A binder at this site faces a mixed chemical problem: it must cover nonpolar side chains while finding partners for the acidic groups and exposed backbone beside them, which otherwise hydrogen-bond with water. The target is a HicA family toxin from a type II toxin-antitoxin system of Chloroflexota, and the binder is a nanobody.

Target: MHVACHGASTKYAELARKLRRLGCYFTRYGAGSHEMWRNPATGKQSPIAYHATKEIGPKLLSRILRQLGIDREDFDQA

Starting nanobody: QVQLVESGGGLVQPGRSLRLSCAASGYISRGVYTAWYRQAPGKQRELVASIGSSGRAYYADSVKGRFTISRDNGKNTVYLQMNSLKPEDTAVYYCNVPALEYWGQGTQVTVSS

Modelled complex:
């Protein structure tokens, strides 16, 4: 069963809050409206498109977590 | 309030092994990663390995296959097993919990004939 497909999407605020709990942080603005985020525990980075009202779909979330080197289980528990 | 204490450093000959420990005194929340960094004189501190609460580990390319990070949740301790040590592994090793911005005092590892 794909839990993310259960209508679950993630608002930017919740994503940012969990990423900070995992030790990630915003570093700088990138091209367009993208924010560059870094995970010091893996040394990896991911661009995250900011849109205050948009939800982040499960595919995009999975890509961001992979790019930051974050295990999905750790993210869900955060 | 969390304090981190590193131990297990020392002077060893090339090719030998050491095991570092990072003991946490206090509560560490779920999902939190613990990382080992090292800093040699005149160089920037660099990530060596990290492990999440799920047990998933990450390694820097320079140590893959030689170092193993592990967690003993019952003892609230993270270990770094360092095998096949080389002179270029000489550094002060620090454990850190990036989410909590806590750093230990560091433990010296010296690999020399």
């Amino acid at each position: 069963m794909h839990v993310a497909c259960h209508g679950a999407s993630t608002k930017y605020a919740e994503l940012a809050r969990k990423l900070r709990r995992l030790g990630c942080y915003f570093t700088r603005y990138g091209a367009g409206s993208h924010e560059m985020w870094r995970n010091p525990a893996t040394g990896k980075q991911s661009p995250i498109a900011y849109h205050a009202t948009k939800e982040i779909g499960p595919k995009l979330l999975s890509r961001i977590l992979r790019q930051l080197g974050i295990d999905r289980e750790d993210f869900d528990q955060a | 309030q969390v304090q981190l204490v590193e131990s297990g450093g020392g002077l060893v000959q090339p090719g030998r092994s050491l095991r570092l420990s990072c003991a946490a005194s206090g509560y560490i929340s779920r999902g939190v990663y613990t990382a080992w960094y090292r800093q040699a004189p005149g160089k920037q501190r660099e990530l060596v390995a990290s492990i999440g609460s799920s047990g998933r580990a990450y390694y820097a390319d320079s140590v893959k296959g030689r170092f193993t990070i592990s967690r003993d949740n019952g003892k609230n301790t993270v270990y770094l097993q360092m095998n096949s040590l080389k002179p270029e592994d000489t550094a002060v090793y620090y454990c850190n919990v990036p989410a909590l911005e806590y750093w230990g005092q560091g433990t010296q590892v010296t690999v020399s004939s």

All structures and binding outcomes here are computed predictions, not measurements. Numbering runs sequentially along each chain, not by an antibody scheme, and residues are the binder's unless marked as the target's. Each design is built from and compared with the working design, the best so far, which is initially the starting nanobody.

Does the Ser29→Arg + Gly31→Ala design retain less predicted affinity than the working design?

Prediction: No, about the same, so neither swap is kept. Neither new CDR1 residue holds a steady contact. Val32 gains packing against target Leu22 and Asp74, perhaps offsetting Tyr33's lost hydrogen bonds to target Asp71 and Asp74.

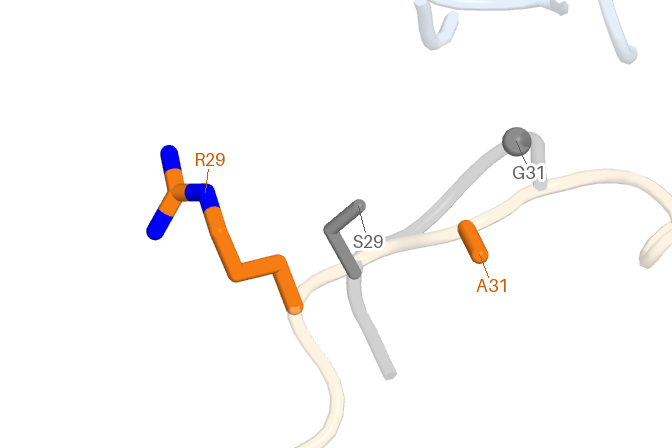
Ser29→Arg + Gly31→Ala, with old side chains gray and new ones orange; target residues, otherwise blue, are too distant to appear. In every panel, a dashed line is a polar contact in that particular model; the discussion ignores those that don't recur across predictions.

Tighter or looser predicted binding after Ser53→Thr + Ser54→Gln?

Prediction: Looser. Both CDR2 serines hydrogen-bond to target Asp74, and Ser54 also to target Asp71. In an altered pose, Thr53 bonds to target Asp74 through backbone and rests against target Gln77, but Gln54 only grazes the surface. Short hydroxyl side chains seem to fit these carboxylates better, and the serines stay.

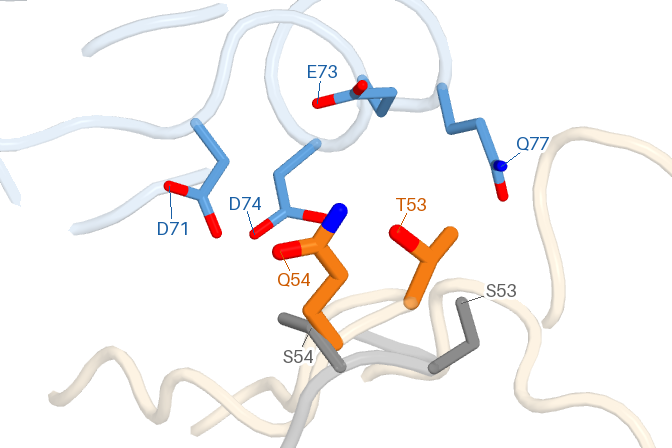
Ser53→Thr + Ser54→Gln with target Asp71, Glu73, Asp74 and Gln77.

How does Ser29→Arg + Gly52→Ser compare with the working design?

Prediction: It probably matches it and is not adopted. Arg29 approaches the like-charged target Arg21, and Ser52 finds no steady partner. Arg30 gains salt bridges to target Glu73 and Asp74, while Tyr33 loses its hydrogen bonds, so gains and losses may cancel.

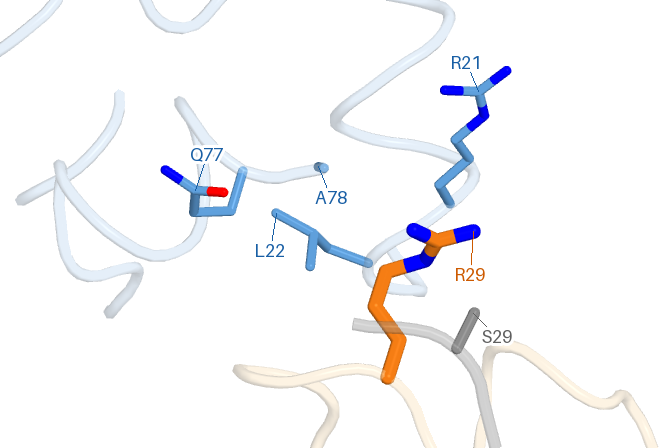
Ser29→Arg with target Arg21 and Leu22.

Does Arg30→Tyr + Gly31→Met + Ala99→Tyr leave less predicted affinity?

Prediction: Yes, far less, and the design is dropped. Ala99 in CDR3 originally sits against target Leu22, while Arg30 and Gly31 skim target Gln77. Added bulk at 31 or 99 may crowd the interface, but no reliable pose emerges to confirm this.

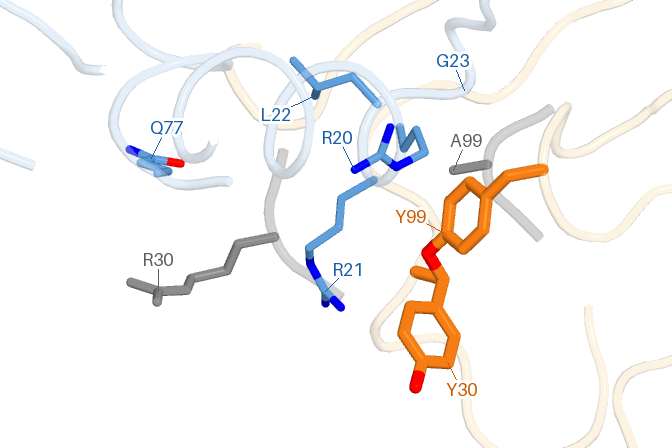
Arg30→Tyr + Ala99→Tyr with target Arg21, Leu22 and Gln77.

Is binding expected to be tighter or looser after Gly52→Lys + Ser53→Asn + Pro98→Leu?

Prediction: Much looser, with no dependable placement. The working design keeps Gly52 and Ser53 beside target Asp74, and Pro98 against target Pro40 and Ala41. Lysine could complement the acid, but its length or the loss of proline's rigid ring may outweigh that.

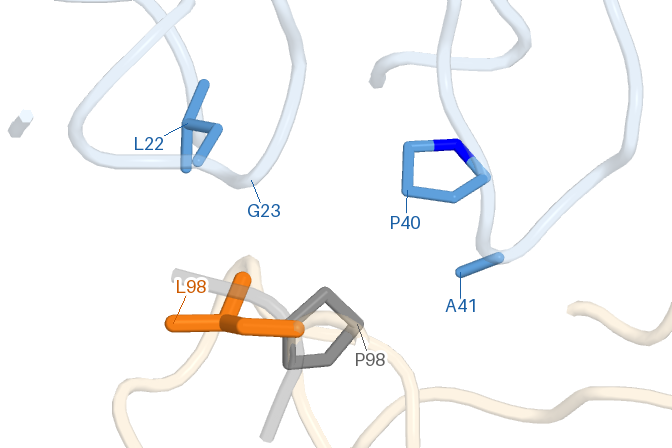
Pro98→Leu with target Leu22, Pro40 and Ala41.

How does Gly52→Asp + Ala99→Tyr affect the binder?

Prediction: It probably underperforms by a wide margin and is discarded. The new pose is uncertain. Aspartate would put negative charge beside target Asp74, and tyrosine may not fit where alanine meets target Leu22.

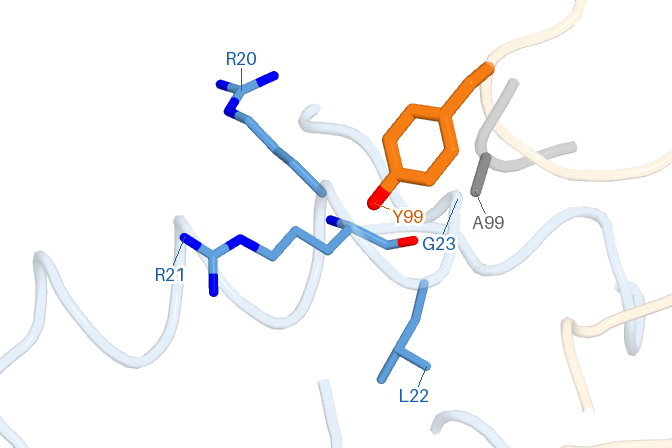
Ala99→Tyr, overlaid on the earlier pose, with target Arg21 and Leu22.

Does the Tyr33→Trp + Gly52→Leu design retain less modeled affinity?

Prediction: Yes, much less, so it is set aside. Tyr33 lies against target Leu22 and Ala41 and hydrogen-bonds to the target's Asp74 and Asp71 backbone. Tryptophan lacks that hydroxyl, and both swaps demand more room, which may explain why no convincing pose forms.

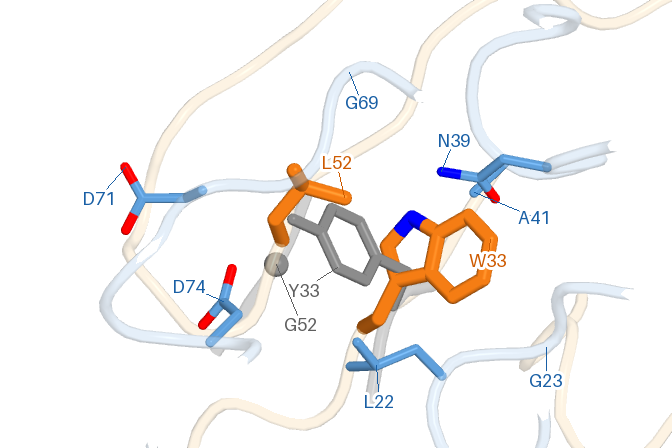
Tyr33→Trp + Gly52→Leu, overlaid near target Leu22, Ala41, Asp71 and Asp74.

Tighter or looser modeled binding after Tyr33→Asn + Ser50→Tyr?

Prediction: Far looser, and neither swap stays. Ser50 normally nestles against target Ala41 and bonds to its backbone. The new contacts are unresolved, but the pair plausibly removes a useful ring at 33 while forcing one into a tight space at 50.

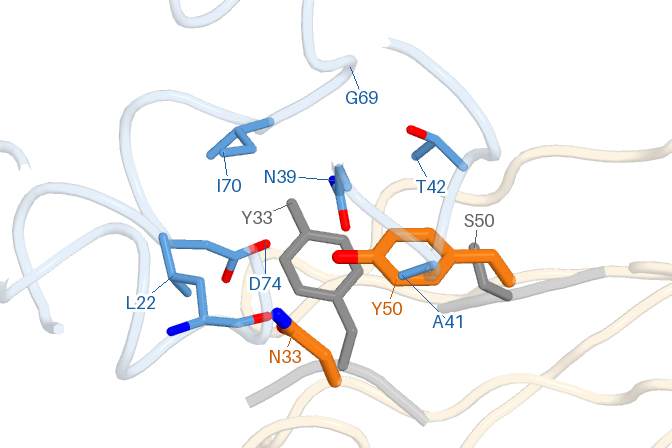
Tyr33→Asn + Ser50→Tyr, overlaid near target Leu22, Ala41 and Thr42.

How does Gly31→Ala + Ser53→Gly + Arg56→Ser measure up to the working design?

Prediction: It probably matches it, without replacing it. Ser56 still touches target Asp71 but lacks arginine's salt bridge. Ala31 gains packing with target Gln77 and Ala78, and Gly53 makes a backbone hydrogen bond to target Asp74. In this combination, the bridge appears dispensable.

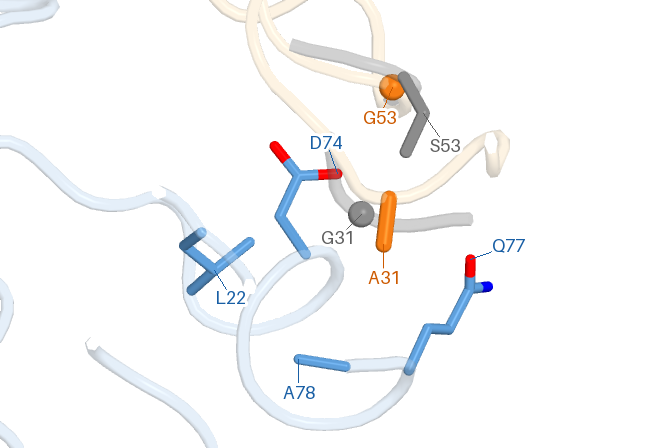
Gly31→Ala + Ser53→Gly with target Asp74, Gln77 and Ala78.

Does Ser53→Asn + Tyr58→Glu leave less predicted affinity?

Prediction: Yes, far less, so the working design stands. Its Ser53 bonds to target Asp74, and its Tyr58 covers target Thr42 and bonds to that residue's backbone. Glutamate trades the ring for a charge that is costly to bury, a possible cause, though the pose is unreliable.

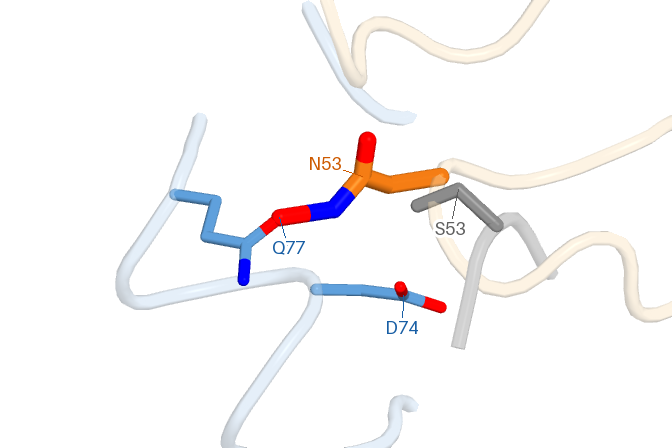
Ser53→Asn with target Asp74 and Gln77.

Tighter or looser predicted binding after Gly31→Gln + Tyr33→Lys?

Prediction: Much looser, with no settled pose, and both swaps are dropped. Lysine might pair with nearby acids, but it probably cannot reproduce the ring's packing against target Leu22 and Ala41. Glutamine also adds bulk where glycine only brushes the target.

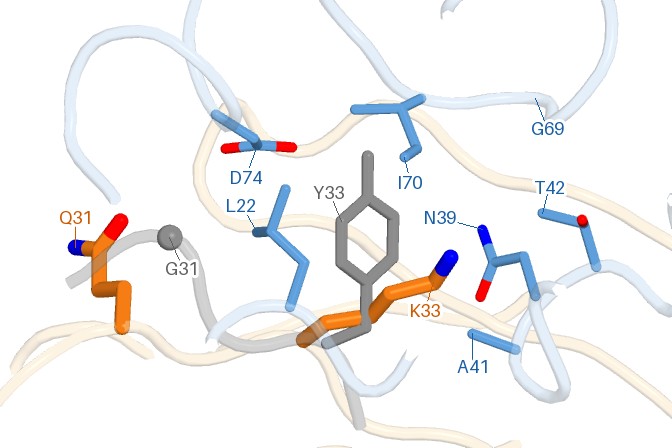
Gly31→Gln + Tyr33→Lys, overlaid near target Leu22, Ala41 and Asp74.

How does Val32→Ala + Arg56→Ser compare with the working design?

Prediction: It probably falls far short and is not kept. No trustworthy pose results. Serine cannot form the salt bridge to target Asp71, yet that loss is tolerated in an earlier combination, and Val32 only grazes target Arg21. Contacts alone do not explain this outcome.

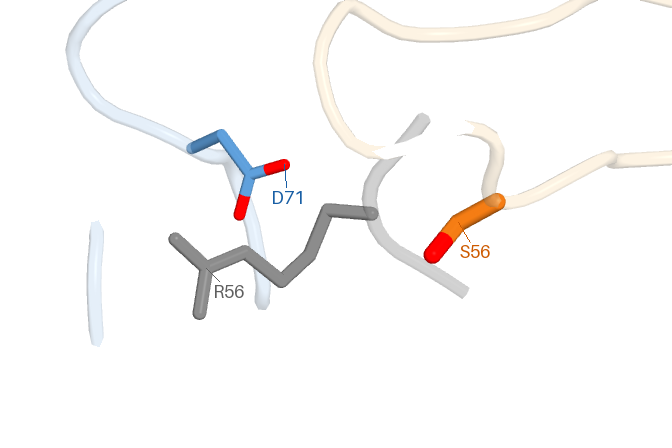
Arg56→Ser with target Asp71.

Does the Gly31→Val + Pro98→Phe design retain less computed affinity?

Prediction: Yes, much less, and it is discarded. Compact Pro98 fits against target Pro40 and Ala41, while Gly31 gives CDR1 backbone freedom. Larger residues may distort either loop, although their placement is uncertain.

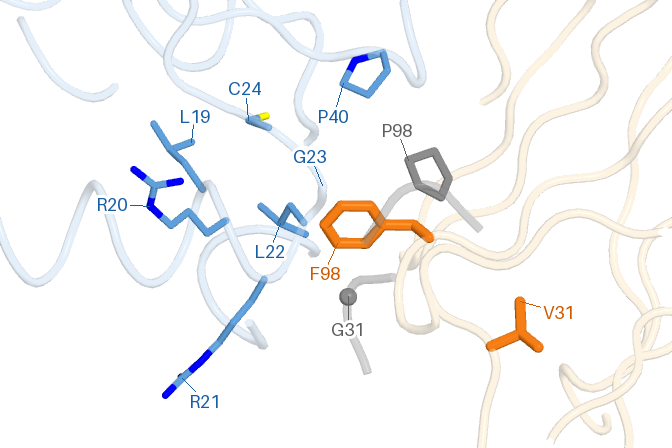
Gly31→Val + Pro98→Phe, overlaid near target Leu22, Gly23 and Pro40.

Is binding expected to be tighter or looser after Gly31→Ala + Gly52→Ser + Glu101→Asp?

Prediction: Tighter, and this becomes the working design. Ser52 hydrogen-bonds to target Asp74, which glycine only brushes; Ala31 and Asp101 have no steady partners. Val32 settles against target Leu22 and Asp74 as Tyr33 loses its hydrogen bonds. The serine bond may help, but the earlier Ser52 design shows neither bond nor gain, so credit belongs to the combination.

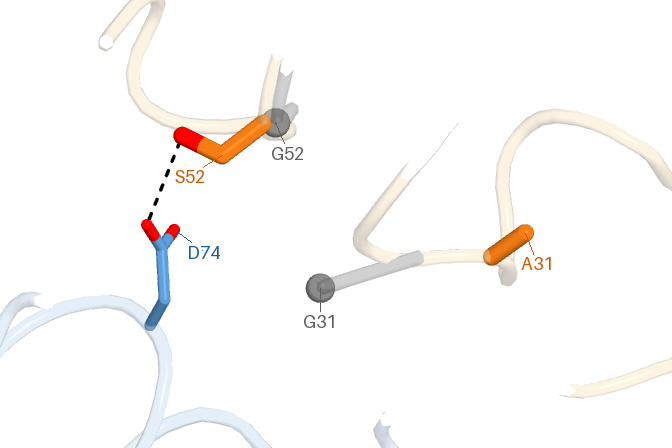
Gly31→Ala + Gly52→Ser with target Asp74.

How does Val32→Ile + Tyr58→Thr affect the binder?

Prediction: It probably underperforms severely, so both swaps are dropped. In the working design, Val32 meets target Leu22 and Asp74, and Tyr58 covers target Thr42. Isoleucine may crowd the first spot and threonine underfill the second, but no clear pose settles the matter.

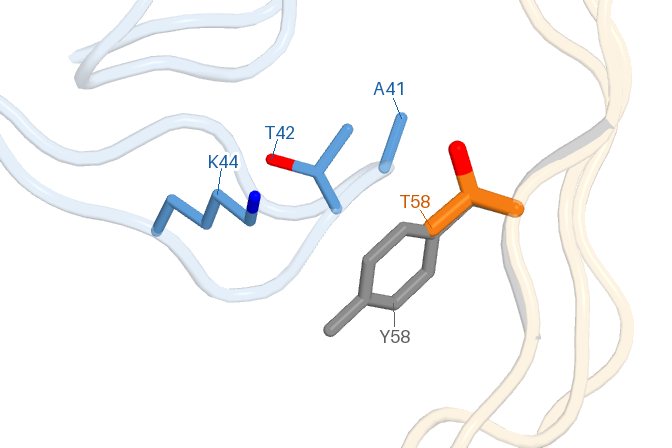
Tyr58→Thr, overlaid near target Ala41, Thr42 and Lys44.

Does Tyr33→Val + Ser52→Arg + Tyr58→Val leave less predicted affinity?

Prediction: Yes, far less, and nothing carries forward. The swaps remove the rings lying against target Leu22, Ala41 and Thr42, along with the hydroxyl bonded to target Asp74. Arginine's charge apparently cannot compensate, and the binder finds no reliable position.

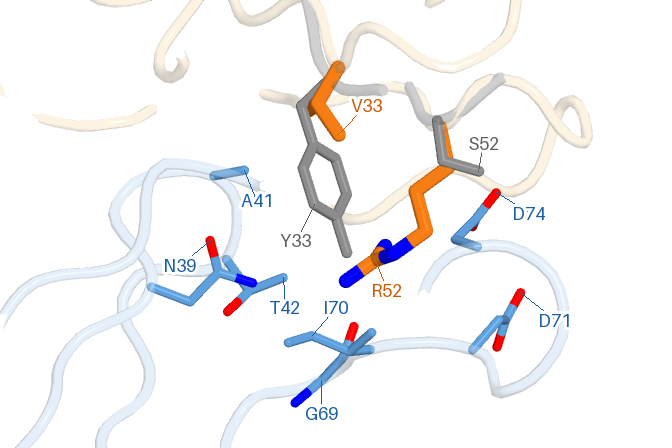
Tyr33→Val + Ser52→Arg, overlaid near target Ala41, Asp71 and Asp74.

Tighter or looser modeled binding after Ser29→Arg + Ser53→Gly?

Prediction: Tighter, and both swaps join the working design. Unlike serine, Arg29 reaches target Arg21, lying against it and bonding to its backbone despite their like charges. Gly53 turns a glancing contact with target Asp74 into a backbone hydrogen bond. Ala31 meets target Gln77 and Tyr33 bonds to the target's Gly69 backbone, while Val32 and Tyr33 release target Leu22. Both swaps appear in earlier neutral designs, so context probably matters.

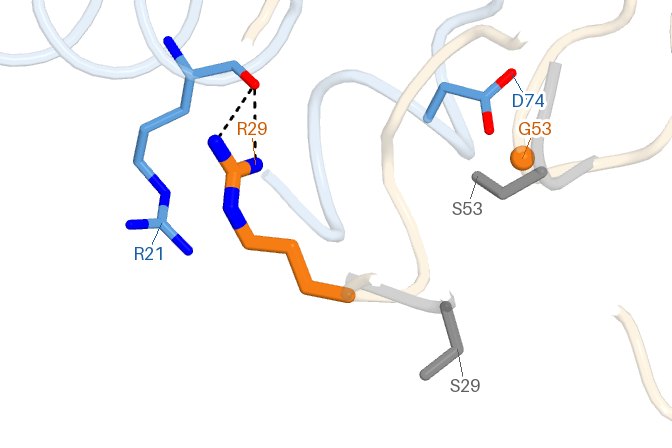
Ser29→Arg + Ser53→Gly with target Arg21 and Asp74.

How does Arg30→Pro + Ala31→Asn compare with the working design?

Prediction: It probably outperforms it and takes its place. Asn31 replaces alanine's packing against target Gln77 with a hydrogen bond to that residue's backbone, and Tyr33 regains target Leu22. Position 30 has no steady contact before or after, though proline may stiffen the loop. The two contributions cannot be separated.

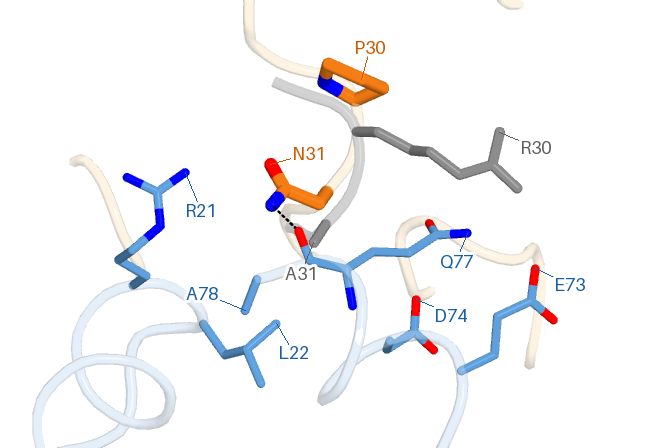
Arg30→Pro + Ala31→Asn with target Leu22, Gln77 and Ala78.

Does the Tyr33→Ser + Tyr58→Ser design retain less predicted affinity?

Prediction: Yes, far less, so the tyrosines stay. Ser33 loses target Leu22, Ala41 and Gly69, and Ser58 loses target Thr42. The hydrogen bonds from Asn31 and Ser52 also vanish. A hydroxyl without the ring's reach and surface seems insufficient.

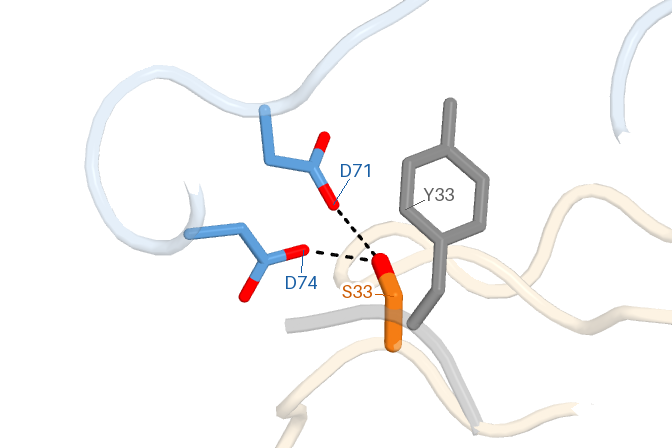
Tyr33→Ser with target Asp71 and Asp74.

The best design overall carries Ser29→Arg + Arg30→Pro + Gly31→Asn + Gly52→Ser + Ser53→Gly + Glu101→Asp. It is predicted to bind far better than the start, through a confidently modeled interface.

Final nanobody: QVQLVESGGGLVQPGRSLRLSCAASGYIRPNVYTAWYRQAPGKQRELVASISGSGRAYYADSVKGRFTISRDNGKNTVYLQMNSLKPEDTAVYYCNVPALDYWGQGTQVTVSS

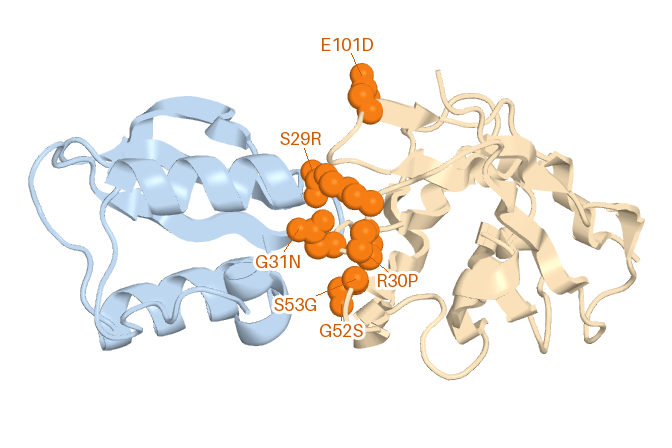
The whole final complex, with the target pale blue, the binder pale orange and side chains that differ from the start as orange spheres.

The predictions favor tyrosines at 33 and 58, whose rings cover target Leu22, Ala41 and Thr42 while their hydroxyls can reach backbone. Around the target's Pro40 to Thr42 loop and Leu22, the best design retains compact Ser50, Pro98 and Ala99, plus the untested framework residues Tyr37 and Leu47. Target Asp74 appears best served by small hydrogen-bonding residues, Ser52, Gly53 and Ser54, with Arg56 pairing with target Asp71 nearby. In CDR1, the favored combination lets long Arg29 and polar Asn31 bond to the target's backbone.

The predictions disfavor designs that replace Tyr33 or Tyr58, enlarge positions 50, 54, 98 or 99, or put bulk or charge at 52. Both designs that alter Val32 also fare poorly. Because every design combines swaps, these preferences are inferences about single positions drawn from their behavior in groups.